# Fitting a helical minibinder to a HEPN domain

A tryptophan sits at one end of this binding site, its broad ring set among helices that offer both greasy and charged side chains. The target is a HEPN domain-containing protein from Pseudomonadota, and the binder is a 63-residue minibinder.

Target sequence: MSLAALDGKARSCMGELDDHPQAFLVMARKEFDALRGMIGNPLFADEIFGFHAQQAIEKALKAWLAAQSITFPRTHDISRLLDLLEETGVDVAIFWPLVEYTVLAVQARYEAHLVDIEAPLDRAAAIADVQRLLDTVVAATEPVVVGMRKPDLL

Starting binder: SKEELRRRVNEKLYEIARSIYDEGRRAGFDVPERLLEDIEYYHRHPDVDFGYEILDELKRYTQ

Predicted starting complex, target first:
């Protein structure tokens, strides 16, 4: 038993460590920070940049699903995660174009090239896309202490 | 549209999977033909998730 376990506050802190949405959000922010570190450096290939953008998107969507208490499969498929969110009634229409990042991530992960990848990735647009999703997910997972939703009698 | 986006991604993933399969066979790896059947199945059924499992399996046979 650790010293922390001797304190009732330690048990409270351990419960906070089990918060699935927070864990995924931390991971998504780390990937987003990597994008900001890479944006001005041409040594990084576009598919490497796109891989980290896809990872940020995946983690953010998983945080959103976890906040909805939805079990999801182990997947990197952004379209699958968006489908699951839609099934809960969440409006994700503006995020559907993010599925295109799946291709870049697959290229990086499996060392593949497509003949139509000749245009440079718009890295600023990718950062804006990820930021927009992260802002939405943070807002959706923010606790509302006083304004808790009304009872399910509606 | 969501359907167009899904089809576009499916076509690109199919192209990647076929490239890995074809190059692996040409390089002499013993890539099971059942993986080609799976690749073709997912291509014909864009509404079914193109599983990363098929790509992972392809890499296992080409390493």
């Amino acid at each position: 038993m650790s010293l922390a376990a001797l304190d009732g506050k330690a048990r409270s802190c351990m419960g906070e460590l089990d918060d699935h949405p927070q864990a995924f959000l931390v991971m998504a922010r780390k990937e987003f920070d990597a994008l900001r570190g890479m944006i001005g450096n041409p040594l990084f290939a576009d598919e490497i940049f796109g891989f980290h953008a896809q990872q940020a998107i995946e983690k953010a969507l998983k945080a959103w699903l976890a906040a909805q208490s939805i079990t999801f499969p182990r997947t990197h498929d952004i379209s699958r995660l968006l489908d699951l969110l839609e099934e809960t009634g969440v409006d994700v229409a503006i995020f559907w174009p993010l599925v295109e990042y799946t291709v870049l991530a697959v290229q990086a992960r499996y060392e593949a090239h497509l003949v139509d990848i000749e245009a440079p990735l718009d890295r600023a647009a990718a950062i804006a896309d990820v930021q927009r999703l992260l802002d939405t997910v943070v807002a959706a997972t923010e606790p509302v202490v006083v304004g808790m939703r009304k009872p399910d009698l509606l | 549209s969501k359907e167009e986006l899904r089809r576009r991604v499916n076509e690109k993933l199919y192209e990647i999977a076929r490239s890995i399969y074809d190059e692996g066979r040409r390089a002499g790896f013993d890539v099971p033909e059942r993986l080609l059947e799976d690749i073709e199945y997912y291509h014909r059924h864009p509404d079914v998730d193109f599983g990363y499992e098929i790509l992972d399996e392809l890499k296992r046979y080409t390493q």

All structures here are computed, and whether a swap strengthens, weakens or preserves binding is likewise calculated rather than measured.

In the starting model, the binder's first helix runs from the target's Trp96 past Val103 and Val106 to Leu114. Its third helix lies against the target's Arg80, His76 and Tyr110. Each mutant carries one swap and is compared with the parent, the best design so far.

## 1. Glu15 to Phe

The binder's Glu15, in the first helix, sits near the target's Asp116, pairing two negative charges. Following the swap to Phe, the binder is predicted to hold the target about as tightly as the parent, which stays.

The ring rests on the target's Leu114, but the binder's Lys12 loses touch with that leucine. One contact may simply replace another.

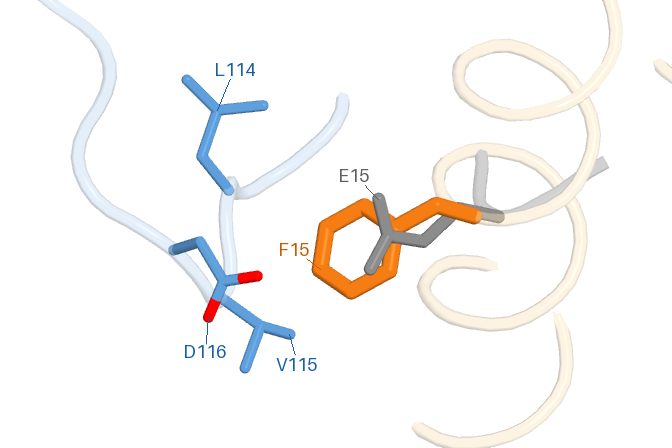
Glu15 to Phe beside the target's Leu114 and Asp116, with the old side chain gray, the new one orange and target residues blue. In every panel, a dashed line is a polar contact in that particular model; the text follows the consensus of the predictions, so the two can differ.

## 2. Leu55 to Phe

Leu55, in the binder's third helix, leans on the target's Val106 and Tyr110. Taken alone, the Phe mutant may well match the parent in predicted binding, so Leu stays.

Phe reaches the same partners, while contacts along the first helix reshuffle. The extra bulk apparently fits without adding anything useful.

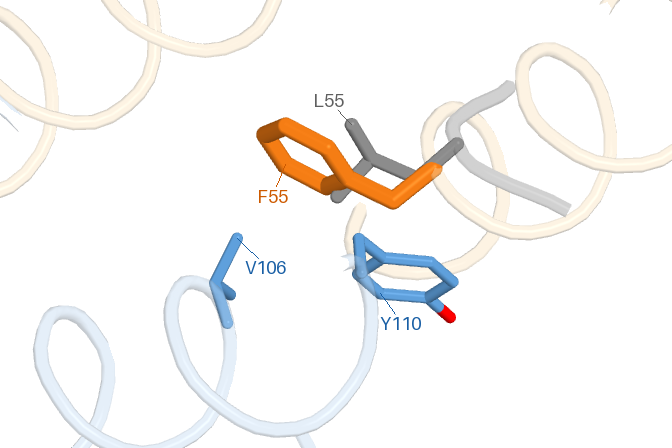
Leu55 to Phe with the target's Val106 and Tyr110.

## 3. Ser19 to Gln

Ser19, farther along the binder's first helix, has no lasting contact with the target. For this binder, Gln is computed to be binding-neutral, and the parent is unchanged.

The longer side chain hydrogen-bonds to the backbone of the target's His113. At the rim of an interface, such a bond may be worth little more than the bonds to water it replaces.

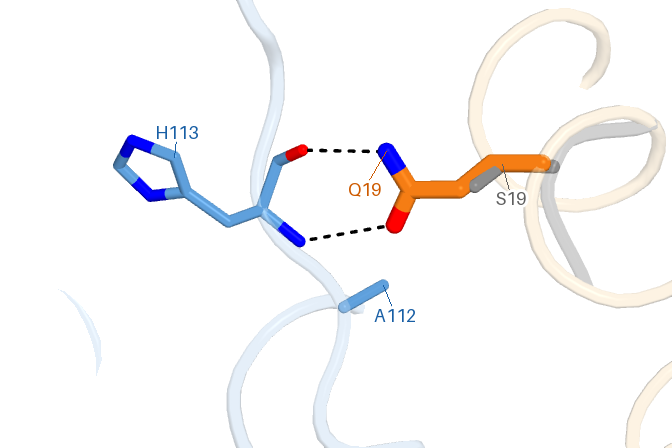
Ser19 to Gln near the target's Ala112 and His113.

## 4. Lys2 to Arg

At the start of the first helix, the binder's Lys2 forms a salt bridge with the target's Glu86 and lies against Trp96. As I read the prediction, Arg is a non-event for binding, and Lys remains.

Arg preserves both interactions, probably because either residue offers a long stem for the ring and a positive tip for the acid.

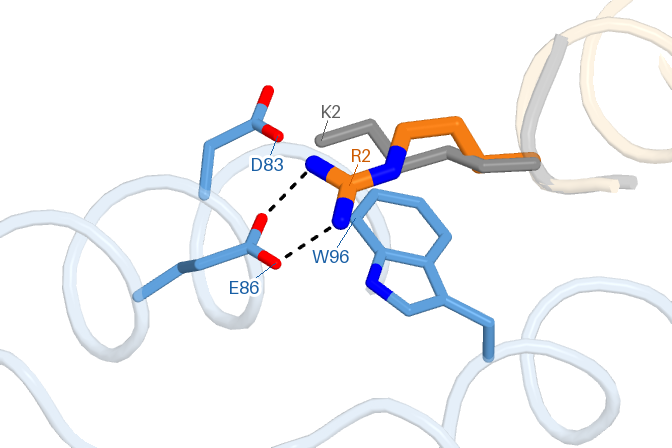
Lys2 to Arg with the target's Asp83, Glu86 and Trp96.

## 5. Phe50 to His

Phe50, early in the binder's third helix, only grazes the target's Asp77. With His in its place, the binder is expected to bind more tightly, and this mutant becomes the parent.

His50 makes no persistent target contact, but its neighbours shift. The binder's Val48 settles against Asp77, and its Asp49 hydrogen-bonds to the target's Thr75 and moves away from the like-charged Asp83. The smaller, more polar ring may let this stretch seat better, even though the binder's Asp47 now approaches the negative Asp77.

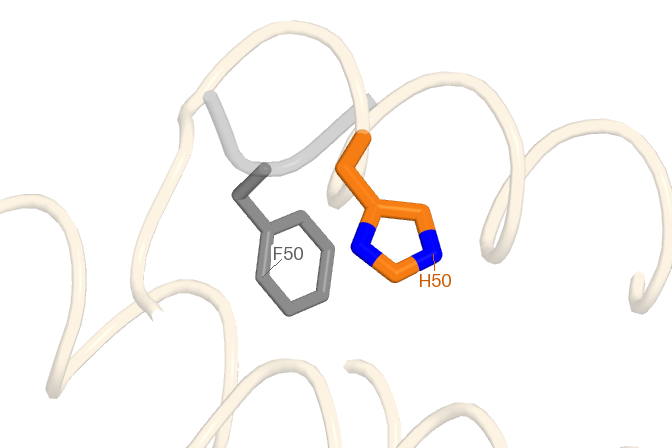
Phe50 to His, with the old binder laid onto the new pose and no target residue close enough to draw.

## 6. Lys12 to Tyr

Midway along the first helix, the binder's Lys12 touches the target's Val103. The Tyr mutant comes out about level with the parent in modelled binding and is set aside.

Tyr spreads across the target's Val103, Val106, Leu114 and Ile117 and hydrogen-bonds to Gln107, while the binder's Leu55 leaves Val106. The contacts do not explain why so much new packing brings no gain.

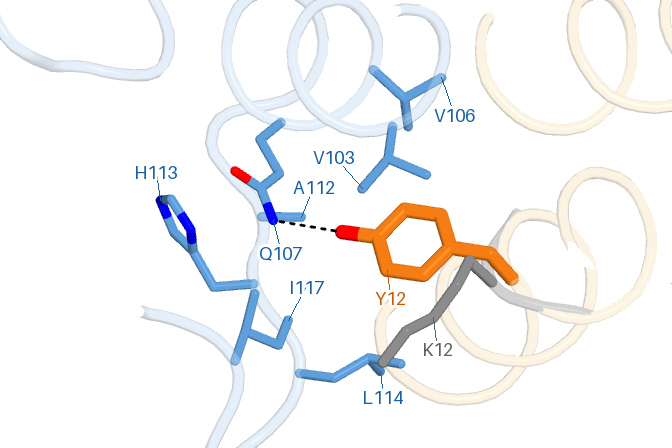
Lys12 to Tyr among the target's Val103, Val106, Gln107, Leu114 and Ile117.

## 7. Leu55 to Asp

The parent's Leu55 still lies on the target's Val106 and Tyr110. Swapping it for Asp is predicted to hinder binding severely, so Leu is kept.

Asp hydrogen-bonds to Tyr110 but does not reach Val106, and the whole binder shifts, pulling its Val48 off the target's Asp77. Since Phe was tolerated, the likely problem is putting a short, charged group in a greasy spot, where shedding its water is costly.

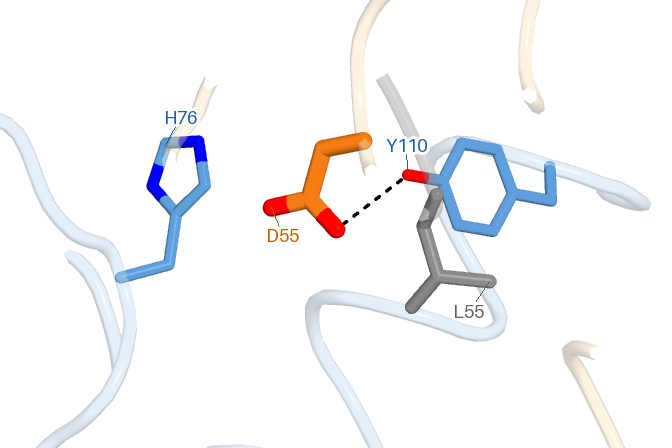
Leu55 to Asp near the target's His76 and Tyr110, with the old binder laid onto the new pose.

## 8. Leu5 to Pro

Near the start of the first helix, the binder's Leu5 contacts the target's Trp96, Pro97 and Glu100. By the calculation, Pro is a gain for binding, and it joins His50 in the parent.

Of those partners, Pro keeps only Trp96. The binder's Lys2 gains a salt bridge to the target's Asp83, and its Asp49 gains one to Arg80, though its Leu55 slips off Val106. Proline is often tolerated near a helix's beginning, and its compact ring may let the binder settle closer to these charges.

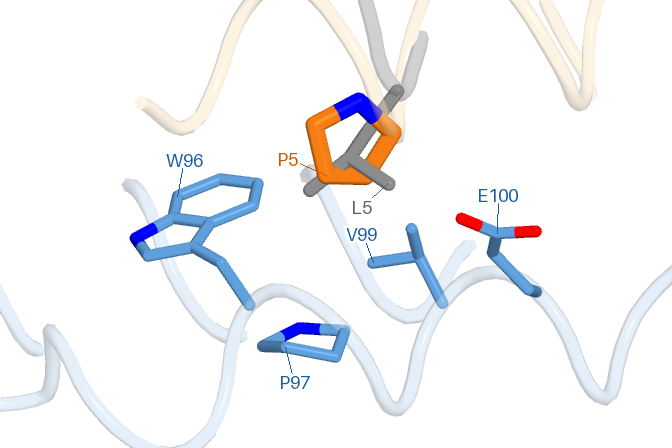
Leu5 to Pro with the target's Trp96, Pro97, Val99 and Glu100.

## 9. Arg34 to Tyr

Arg34 belongs to the binder's second helix and has no regular partner on the target. After the swap to Tyr, predicted binding is about the same, and the parent stands.

Tyr finds no partner either, as suits a position away from the interface.

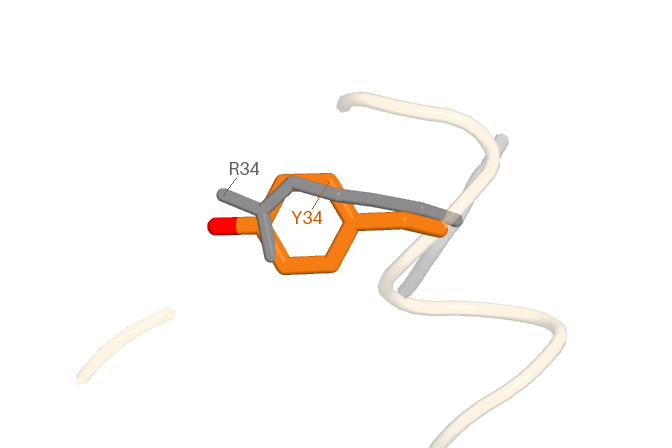
Arg34 to Tyr, with no target residue close enough to draw.

## 10. Arg8 to Val

The binder's Arg8 reaches from the first helix to form a salt bridge with the target's Glu100. On its own, the Val mutant is expected to bind about as well as the parent, which keeps Arg.

Val still touches Glu100, and the binder's Arg6 picks up the target's Ser79. The salt bridge seems dispensable, perhaps because surrounding water weakens it.

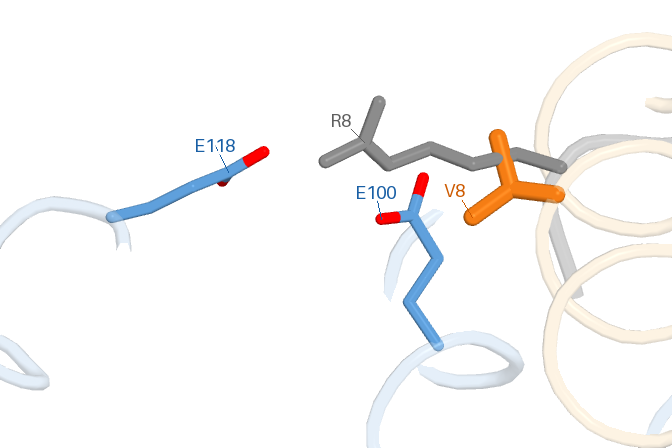
Arg8 to Val near the target's Glu100 and Glu118.

## 11. Asp56 to Tyr

In the third helix, the binder's Asp56 forms a salt bridge with the target's Arg109, and both touches and hydrogen-bonds to Tyr110. The swap to Tyr is neutral for computed binding and is not carried forward.

The new ring gives up those partners for the target's Ser2, while the first helix trades some of its packing. Those changes may offset the loss, or Asp56 may contribute less than its contacts suggest.

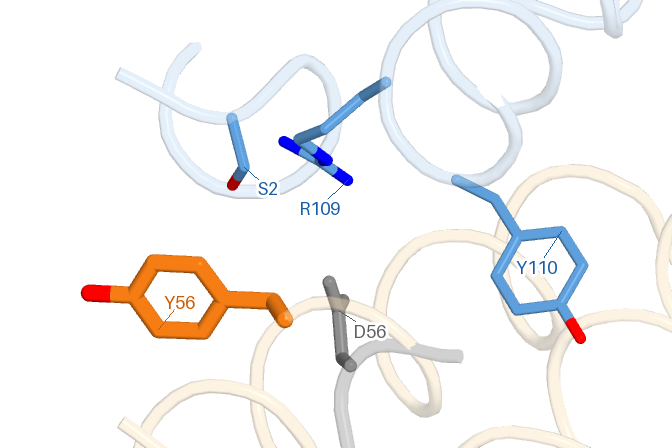
Asp56 to Tyr with the target's Ser2, Arg109 and Tyr110.

## 12. Gln63 to Arg

Gln63 is the binder's last residue and makes no sustained target contact. I read Arg as making no real difference to predicted binding, so Gln stays.

Arg also remains unengaged, and a charge on a loose chain end probably has little to act on.

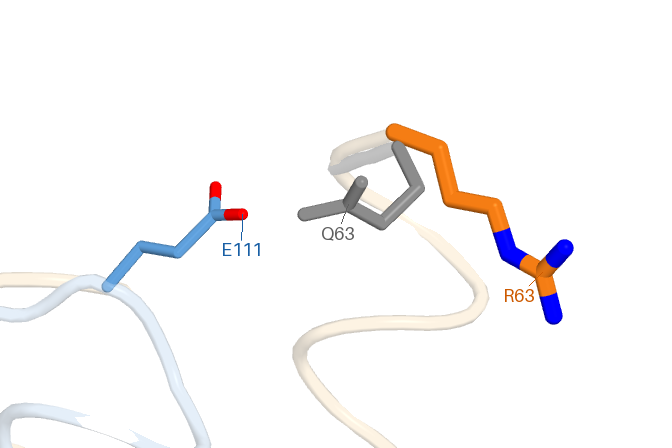
Gln63 to Arg near the target's Glu111.

## 13. Lys12 to Asn

The parent's Lys12 rests against the target's Val103. With Asn there, the binder should, in the model, bind about as tightly as before, and the parent is retained.

Asn touches Val103 and also Leu114. A small amide does as well as a large aromatic ring did, suggesting a permissive position.

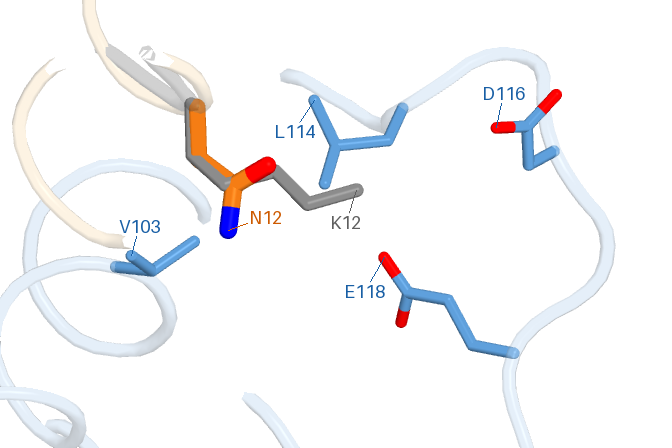
Lys12 to Asn with the target's Val103, Leu114, Asp116 and Glu118.

## 14. Asp49 to Pro

Near the start of the third helix, the binder's Asp49 hydrogen-bonds to the target's Thr75 and the backbone of His76. It also forms a salt bridge with Arg80, while sitting near the like-charged Asp77. The Pro mutant is predicted to bind less tightly than the parent, so Asp stays.

Pro merely rests on Arg80, and the binder's Val48 leaves Asp77. With neither a carboxylate nor a backbone NH, proline cannot rebuild the polar network, which probably outweighs any relief from charge repulsion.

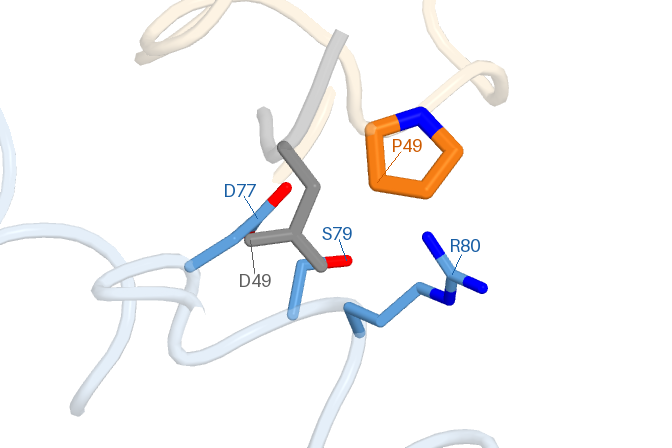
Asp49 to Pro near the target's Asp77, Ser79 and Arg80, with the old binder laid onto the new pose.

## 15. Gly51 to Ala

Gly51 lies within the binder's third helix, with no stable contact to the target. For this binder, Ala helps predicted binding, and the mutant takes over as parent.

Ala makes no direct contact either, and the only addition is the binder's Val9 meeting the target's Val103. Alanine favors a helix far more than glycine does, so a steadier binder is a plausible explanation.

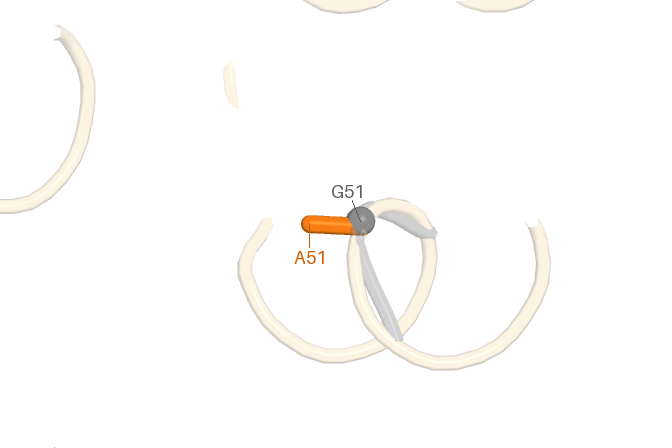
Gly51 to Ala, with no target residue close enough to draw.

## 16. Lys12 to Arg

In this parent, the binder's Lys12 lies on the target's Val103 and Leu114 and forms a salt bridge with Glu118. To my eye, the calculation makes Arg an even trade for binding, and Lys remains.

Arg keeps the packing and moves the salt bridge to the target's Asp116. Given that uncharged Tyr and Asn also matched their parents, neither bridge looks essential.

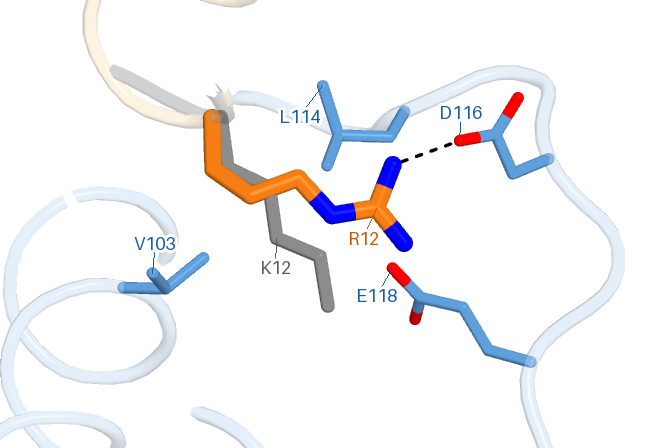
Lys12 to Arg with the target's Val103, Leu114, Asp116 and Glu118.

## What this target wants from a binder

The best design is mutant 15, combining Leu5 to Pro, Phe50 to His and Gly51 to Ala. It is predicted to bind far better than the starting binder, with a confidently modelled interface.

Final binder: SKEEPRRRVNEKLYEIARSIYDEGRRAGFDVPERLLEDIEYYHRHPDVDHAYEILDELKRYTQ

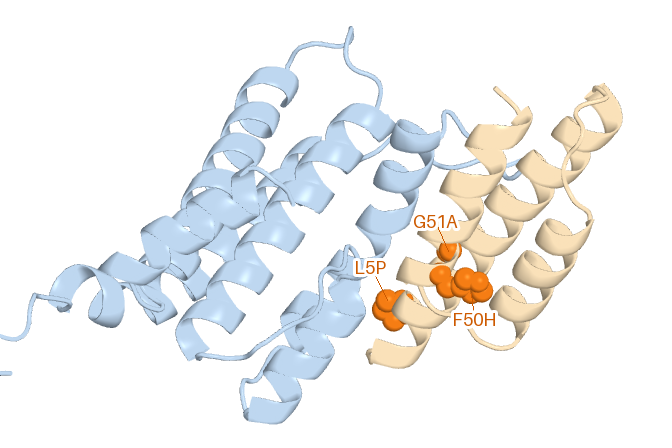
The final complex, with the target pale blue, the binder pale orange and side chains that differ from the start as orange spheres.

On the binder's first helix, the predictions favor compact Pro5 against the target's Trp96, flanked by positive residues at positions 2 and 6 that meet the target's Asp83 and Glu86. The binder's Val9, Leu13 and Ile16 cover the greasy strip formed by the target's Val99, Val103, Val106 and Leu114. Those three, like Arg6, were never swapped, so their roles rest on modelled contacts alone.

On the third helix, the predictions favor Asp49 for hydrogen bonds to the target's Thr75 and His76, and a hydrophobic Leu or Phe at position 55 beside the target's Tyr110. The binder's Tyr52, also untested, spans the target's His76, Val106, Arg109 and Tyr110. His50 and Ala51 appear to help indirectly, by seating or steadying this helix.

Binder positions 8, 12, 15, 19 and 56 accept quite different side chains with little predicted effect, so extra contacts there are no promise of a gain. The swaps the predictions warn against are proline at position 49 and, above all, a charged aspartate at position 55.